Student: What is the target, and where does the binder sit?

Tutor: It is a bacterial protein of the nuclear transport factor 2 family. The site spans a helix, several strands and the loops around them. Structures and binding effects here are a model's predictions, presumably sensible but not measured.

Student: The target sequence is MTMTRKEAPQWLLDFWKEIDNKTFGKGFDCFAEDATCHLGIAAWKGREAIRENLRAFIDTGFTAHHDVLEYWDGGSLKIFRGIVTMTPDDPAKPVVKPVMTHFFYMDEANPEQVRSWIGSVGPIAF

The starting design, a 74-residue helical minibinder, is SELTEELAEGFVQLAVSFFIGNGGDPLTREFVVDLVRGIKKKIKNEKEKKRLKKAIKKYVPEDLAEELLEVLDE

Modelled complex:
């Protein structure tokens, strides 16, 4: 498998915008209906479980903003490295900037959709 | 919408992943505590609160778990 560094694809940007704008809408269509997600020790099965777990996490008093540092495309595997800036609604609380690495394994039958999403969270600050 | 047992487990698992992944540092600990304060404001009844407590006891290291449980009871 050959990995090629590319600009972040629109489906990735649209997905992160759903989280950043707290809209949780059609940008989740990048996932297969029965897609799986592992984030740290969290494990979710199904596009709707992914959407609702992320909504519950985000709707807790901060706003996220996802920045892409690099994106690598290997066809069946896509890798995103980035920073999520988390800004609390309470301005007395610190802004934190976790680094992230995400592996998106594409569906074999429908290669426009994500079959499996595996990500790691942290570190919080630099 | 309802904070189901599945959502409570997912929330706690993701929140504690920040703590574990960063070796339990103070900034990460404070962030996790604030996440729990945030979801506490959305709890509608004792049933949902109990689901969060159960998830915290199950997945969170004891030291941090004690603090999170106190936050829910404030």
């Amino acid at each position: 498998m050959t990995m090629t560094r590319k600009e972040a694809p629109q489906w990735l940007l649209d997905f992160w915008k759903e989280i950043d704008n707290k809209t949780f809408g059609k940008g989740f269509d990048c996932f297969a209906e029965d897609a799986t997600c592992h984030l740290g020790i969290a494990a979710w099965k199904g596009r709707e479980a992914i959407r609702e777990n992320l909504r519950a996490f985000i709707d807790t008093g901060f706003t996220a903003h996802h920045d892409v540092l690099e994106y690598w495309d290997g066809g069946s595997l896509k890798i995103f490295r980035g920073i999520v800036t988390m800004t609390p609604d309470d301005p007395a609380k610190p802004v934190v900037k976790p680094v992230m690495t995400h592996f998106f394994y594409m569906d074999e039958a429908n290669p426009e959709q994500v079959r499996s999403w595996i990500g790691s969270v942290g570190p919080i600050a630099f | 919408s309802e904070l189901t047992e599945e959502l409570a487990e997912g929330f706690v698992q993701l929140a504690v992943s920040f703590f574990i992944g960063n070796g339990g540092d103070p900034l990460t600990r404070e962030f996790v505590v604030d996440l729990v304060r945030g979801i506490k404001k959305k709890i509608k009844n004792e049933k949902e609160k109990k689901r969060l407590k159960k998830a915290i006891k199950k997945y969170v290291p004891e030291d941090l778990a004690e603090e999170l449980l106190e936050v829910l009871d404030e």

What happens with Gln13→Glu and Leu14→Ala in the binder?

Tutor: That mutant is a much poorer predicted binder than the start, our first running best, and has no reliable pose. Gln13 lies against target Ile41 and Ala42, and Leu14 against target Leu39, Trp44 and Phe57. Alanine probably leaves that hydrophobic patch unfilled, though the new charge may also matter.

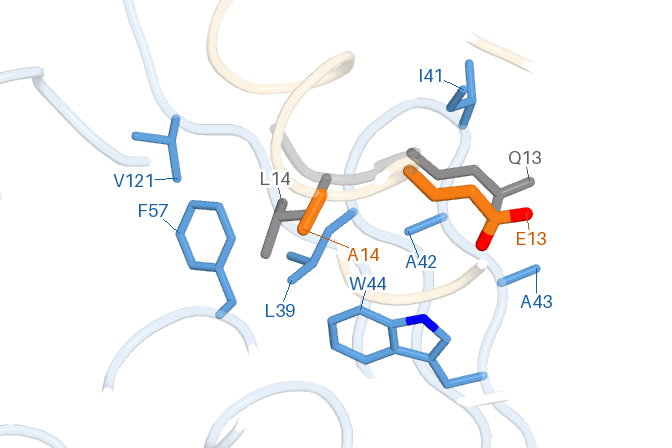
Leu14→Ala and Gln13→Glu near target Leu39, Ile41, Trp44 and Phe57, with old side chains gray, new ones orange and target residues blue. The close-ups each come from a single predicted structure, whose polar contacts are dashed; a bond that most other predictions lack is treated as absent in the text.

Student: And Gly10→Leu, Leu27→Met and Ile39→Trp?

Tutor: The predicted effect is strongly negative, with no dependable placement. Gly10 just grazes target Ala42, Trp44 and Asn53, while Leu27 meets target Ile124 and Ile39 meets target Thr60. Leucine at 10 or tryptophan at 39 may need more room than exists.

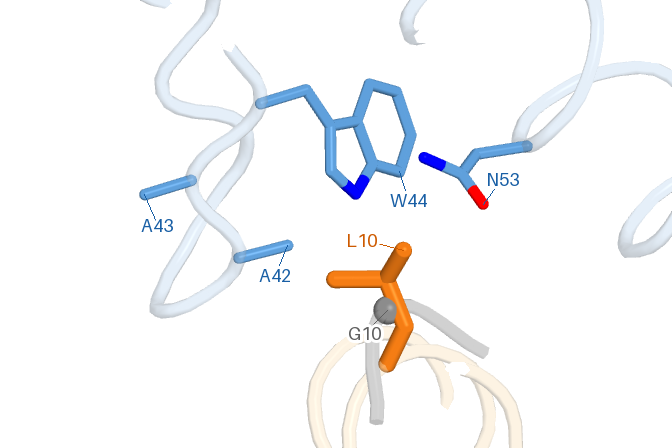
Gly10→Leu beside target Ala42, Trp44 and Asn53.

Student: What about Val16→Leu with Ile39→Ser?

Tutor: They are predicted to destabilize the complex greatly. Leu16 keeps valine's contact with target Ile41, but the small, polar Ser39 hardly reaches target Thr60. Binder Lys42 also loses its hydrogen bond to the backbone of target Asp59, and binder Tyr59 leaves target Ile41.

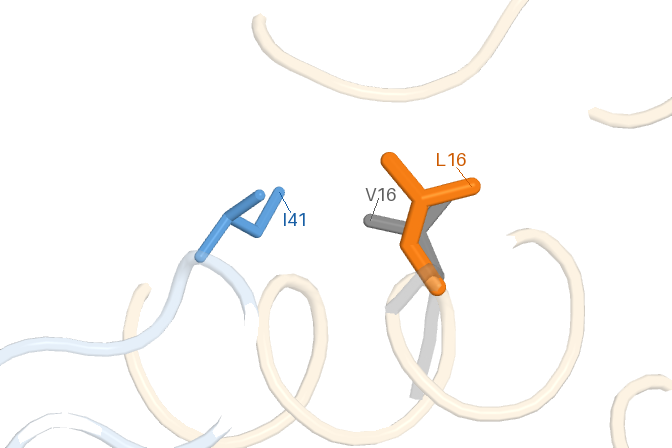
Val16→Leu beside target Ile41.

Student: How do Asn22→Gln and Ile39→Val fare?

Tutor: Predicted binding is about unchanged, so the start remains the running best. The longer Gln22 keeps asparagine's hydrogen bond to the backbone of target Ile124 and adds one to target Gly122. Val39 only brushes target Thr60, so gain and loss may cancel.

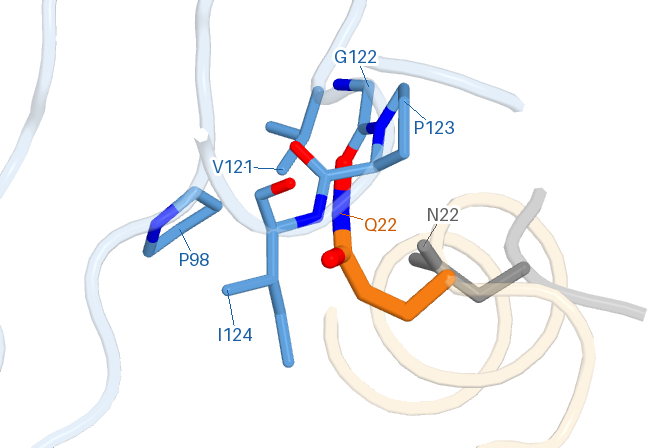
Asn22→Gln near target Pro98, Gly122, Pro123 and Ile124.

Student: Suppose we take Ser17→Ile and Asn22→His.

Tutor: This is a far poorer predicted binder. His22 bonds to the same backbone groups as Gln22, so suspicion falls on Ile17. It still touches target Gly40 but lacks serine's hydroxyl, and the hydrogen bond to the backbone of target Ile41 disappears.

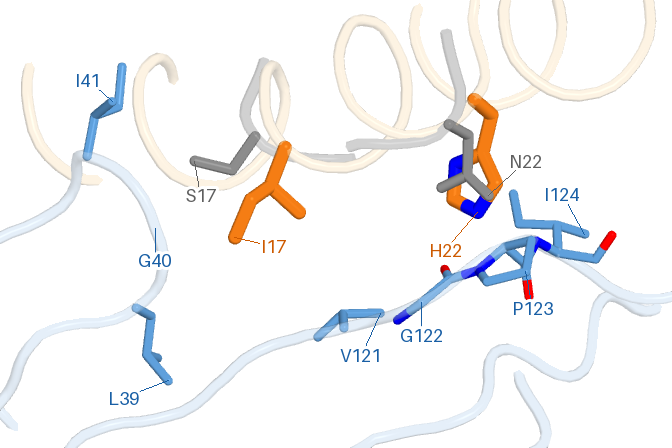
Ser17→Ile and Asn22→His near target Gly40, Ile41, Gly122 and Ile124.

Student: What do Leu7→Tyr and Phe18→Tyr do?

Tutor: Their predicted effect is very negative. Tyr7 still meets target Glu52 and Asn53. Tyr18 keeps target Phe57, Met86, Pro98 and Val121 but loses Ile124, and its hydroxyl may suit these nonpolar surroundings badly. The binder's Lys42 hydrogen bond and Tyr59 contact vanish again.

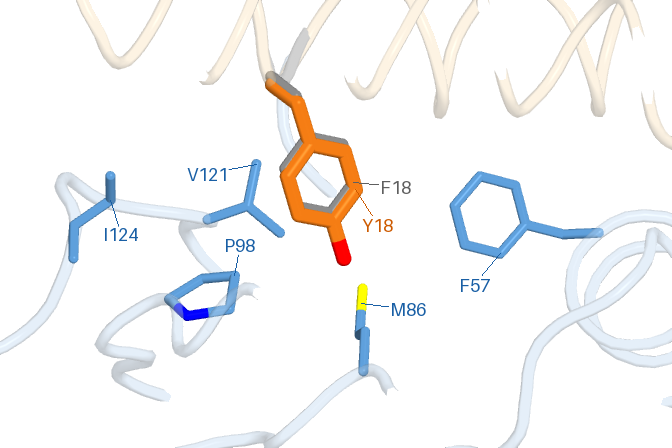
Phe18→Tyr among target Phe57, Met86, Pro98, Val121 and Ile124.

Student: And Phe18→Ile, Thr28→Leu and Leu35→Tyr?

Tutor: Together they are predicted to destabilize the complex severely, leaving its geometry uncertain. Isoleucine may underfill the pocket around Phe18, while tyrosine may crowd target Phe57 and Phe62, which Leu35 touches. Replacing Thr28, next to target Ile124, could also contribute.

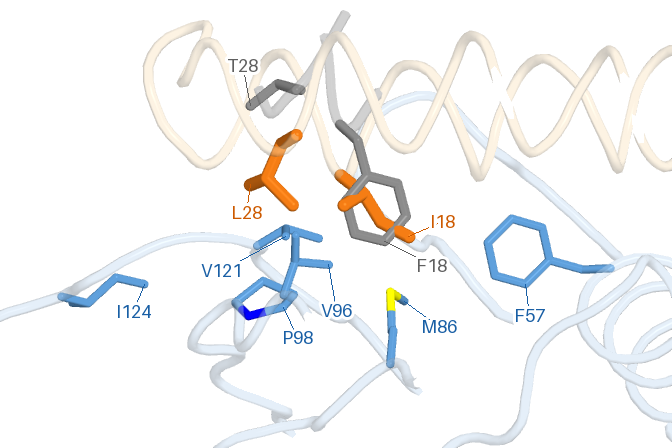
Phe18→Ile and Thr28→Leu near target Phe57, Met86, Val121 and Ile124.

Student: How about Glu30→Ser with Phe31→Tyr?

Tutor: The mutant is a much poorer predicted binder. Ser30 gives up a faint contact with target Pro94, and binder Phe18 loses target Phe57. Yet Tyr31 keeps target Met86 and Val96, adds Pro88 and hydrogen bonds to the Met86 backbone, so the contacts hardly explain the drop.

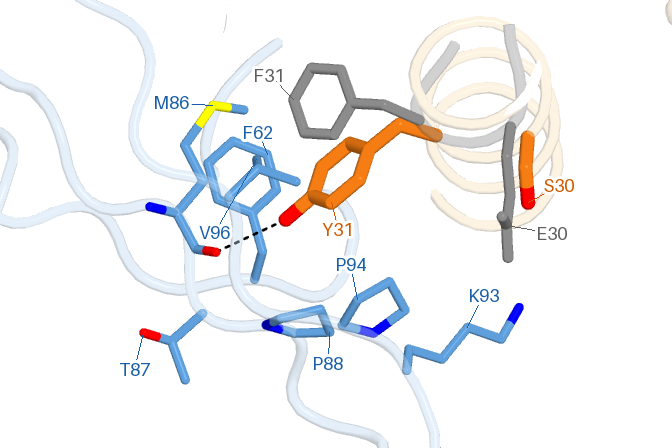
Phe31→Tyr and Glu30→Ser near target Met86, Pro88, Pro94 and Val96.

Student: What comes of Glu6→His, Gln13→Ile and Ile39→Ser?

Tutor: A large negative predicted effect, with no trustworthy pose. Glu6 only skims target Asn53. Branched isoleucine may fit worse than glutamine against target Ile41 and Ala42, and serine again removes nonpolar bulk beside target Thr60.

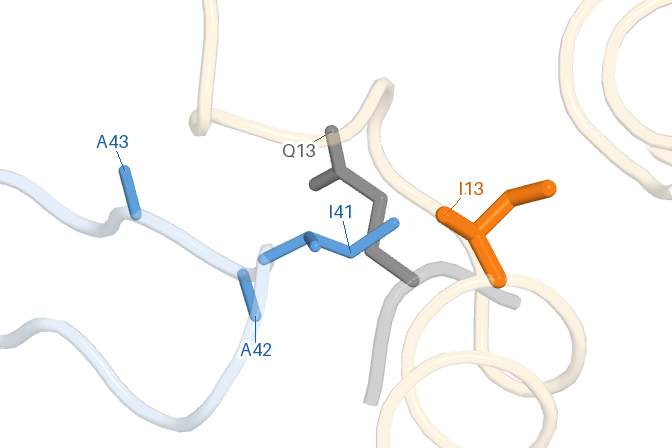
Gln13→Ile, laid onto the earlier design's pose, beside target Ile41, Ala42 and Ala43.

Student: Now Phe11→His, Phe31→His and Leu35→Asn?

Tutor: These are predicted to destabilize the complex heavily, and no convincing pose emerges. Phe11 covers target Phe57 and Thr60, Phe31 covers target Met86 and Val96, and Leu35 covers target Phe57 and Phe62. Polar replacements are probably costly to bury there.

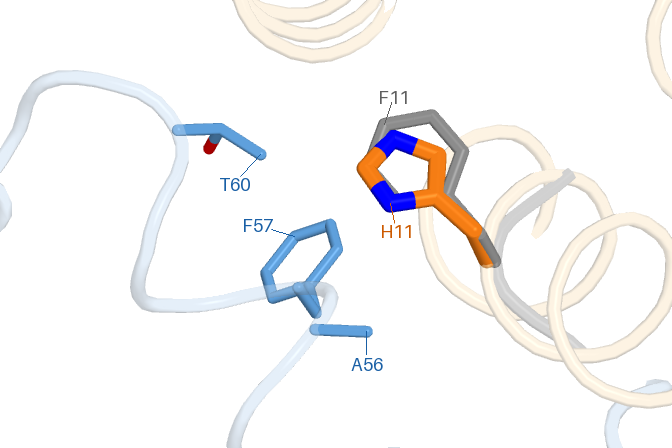
Phe11→His beside target Ala56, Phe57 and Thr60.

Student: And Phe11→Tyr, Ser17→Thr and Lys42→Glu?

Tutor: Here is a far poorer predicted binder, with no settled position. Lys42 forms a salt bridge with target Asp59, which glutamate would be expected to repel. The extra hydroxyl at 11, near target Phe57, or methyl at 17, near target Gly40, may add strain.

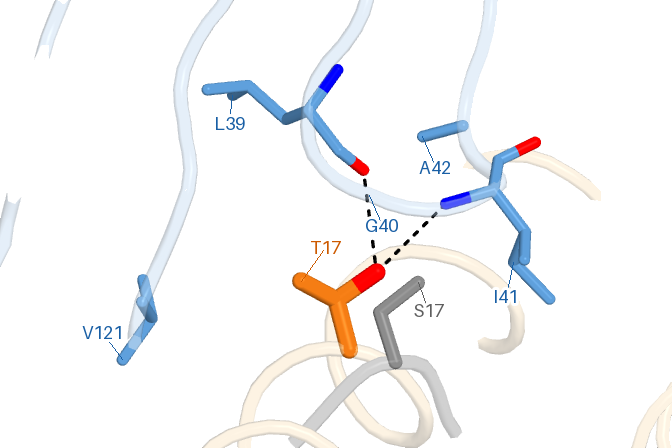
Ser17→Thr near target Leu39, Gly40 and Ile41.

Student: What about Phe18→Leu, Glu30→Arg and Phe31→Met?

Tutor: The predicted effect is sharply negative. Of Phe18's target partners, Leu18 retains only Val121. Met31 keeps target Met86 but loses Val96, and Arg30, like glutamate, scarcely touches target Pro94. Losing both rings seems to hollow out the interface.

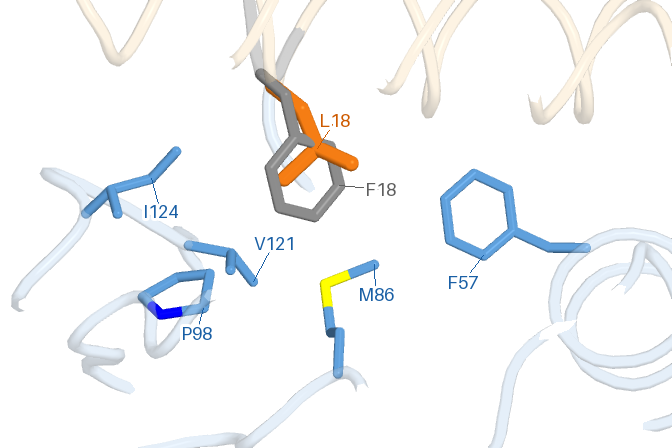
Phe18→Leu among target Phe57, Met86, Pro98, Val121 and Ile124.

Student: How do Ile20→Leu, Asp34→His and Ile39→Met fare?

Tutor: They give a better predicted binder, which becomes the running best. His34 trades aspartate's salt bridge with target Lys93 for a hydrogen bond to the backbone of target Gly61 and contact with target Pro88. The longer, flexible Met39 reaches target Ala56 as well as Thr60. Position 20 has no steady target contact either way. The other two are likelier causes, but neither is isolated.

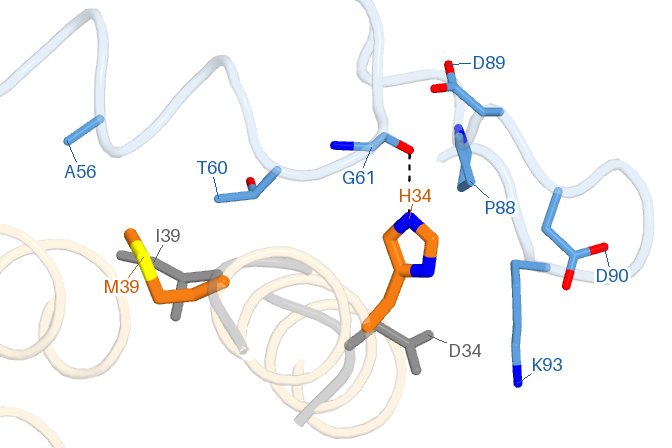
Asp34→His and Ile39→Met near target Ala56, Thr60, Gly61, Pro88 and Lys93.

Student: On that design, what do Leu7→Ser and Glu30→Tyr do?

Tutor: They are predicted to destabilize the complex markedly. Tyr30 keeps target Pro94 and gains a hydrogen bond to target Lys93, but Ser7 loses target Glu52 and barely reaches Asn53. Lost cover over that target helix may outweigh the new bond.

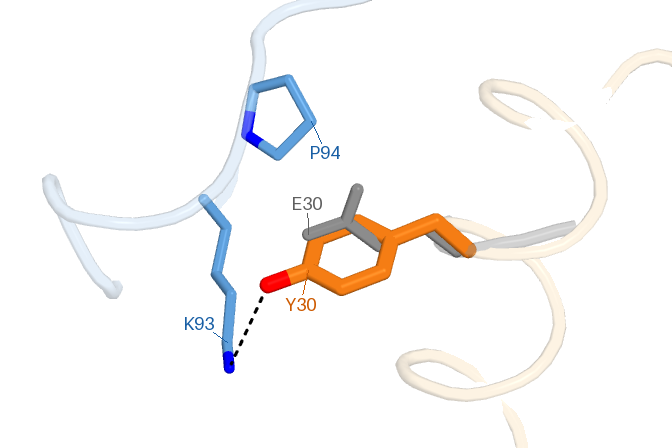
Glu30→Tyr beside target Lys93 and Pro94.

Student: And Leu7→Phe with Phe31→Lys?

Tutor: The predicted effect is strongly negative, and the pose is unreliable. In the running best, Phe31 nestles among target Phe62, Met86, Pro88 and Val96, probably a poor place for a charge. A ring at 7 may also fit badly against target Glu52 and Asn53.

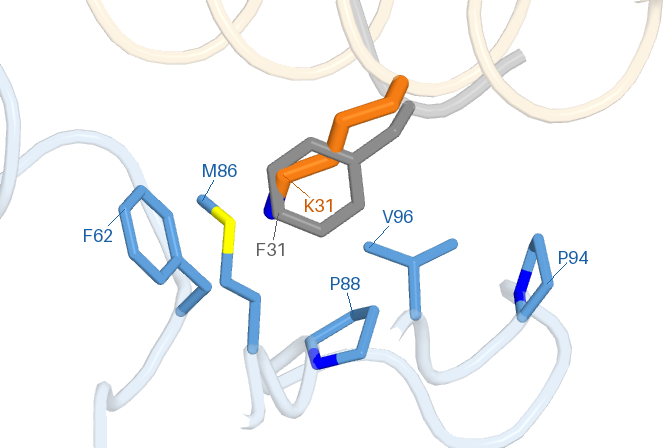
Phe31→Lys among target Phe62, Met86, Pro88 and Val96.

Student: What happens with Leu27→Glu and Leu35→Val?

Tutor: The predicted effect is positive, and this mutant becomes the running best. Glu27 keeps target Pro94 but releases Ile124, while Val35 keeps target Phe62 and exchanges Phe57 for Thr60. Binder Phe18 now reaches target Phe57 and Met100, and binder Glu30 forms a salt bridge with target Lys93, although binder Asn22 loses its backbone hydrogen bond. Perhaps the smaller valine lets the helices settle differently, but the pair shares the credit.

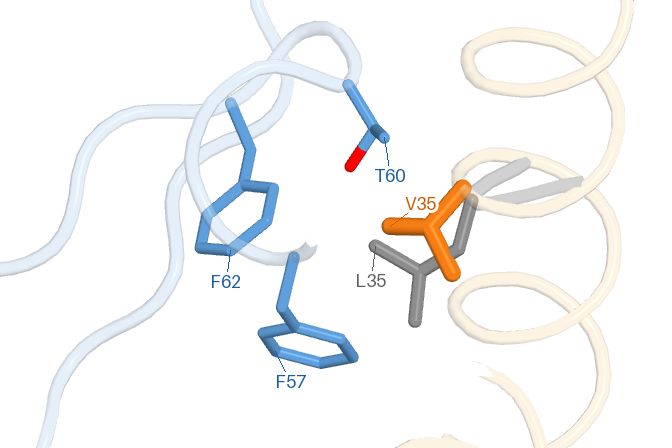
Leu35→Val near target Phe57, Thr60 and Phe62.

Student: And Asp25→Ser with Phe31→Leu?

Tutor: Predicted binding is essentially the same, so the running best stands. Position 25, in a binder loop, makes no steady target contact as either residue. Leu31 loses target Phe62 but keeps Met86 and Val96, suggesting that a suitable nonpolar side chain can stand in for the ring.

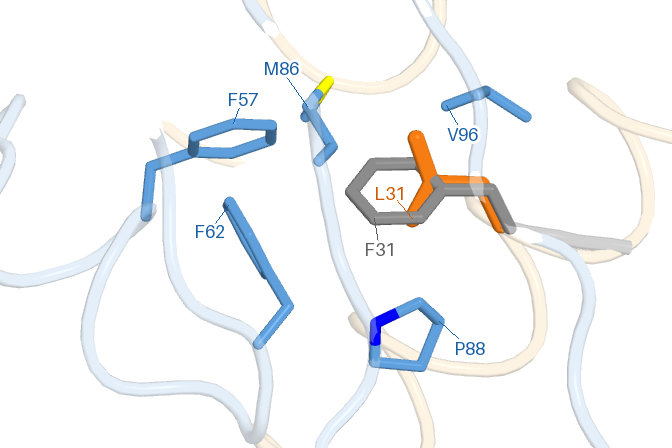
Phe31→Leu near target Phe62, Met86 and Val96.

Student: Which design is best overall?

Tutor: The one carrying Ile20→Leu, Leu27→Glu, Asp34→His, Leu35→Val and Ile39→Met. It is a far better predicted binder than the start, with a confidently modelled interface.

Its sequence is SELTEELAEGFVQLAVSFFLGNGGDPETREFVVHVVRGMKKKIKNEKEKKRLKKAIKKYVPEDLAEELLEVLDE

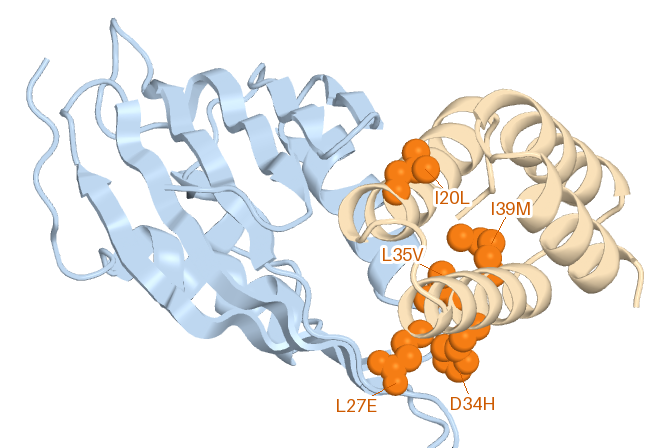
The whole final complex, with the target pale blue, the binder pale orange and side chains that differ from the start as orange spheres.

Student: So what does this target want?

Tutor: The predictions favor a nonpolar core over the target's hydrophobic patch around Phe57, Phe62 and Met86. The binder supplies Phe11, Leu14 and Phe18 from its first helix, and phenylalanine or leucine at 31 and a compact Val35 from its second. Leu7 and Met39 extend the cover along the target helix.

Around that core, they favor Ser17 and His34 bonding to the backbones of target Ile41 and Gly61, with Glu30 and Lys42 pairing with target Lys93 and Asp59.

They disfavor polar or charged groups in the core, smaller side chains at 14 and 18, bulk at 10 and 17, serine at 7 or 39, and a negative charge at 42. Since every mutant combines substitutions, each of these preferences is an inference.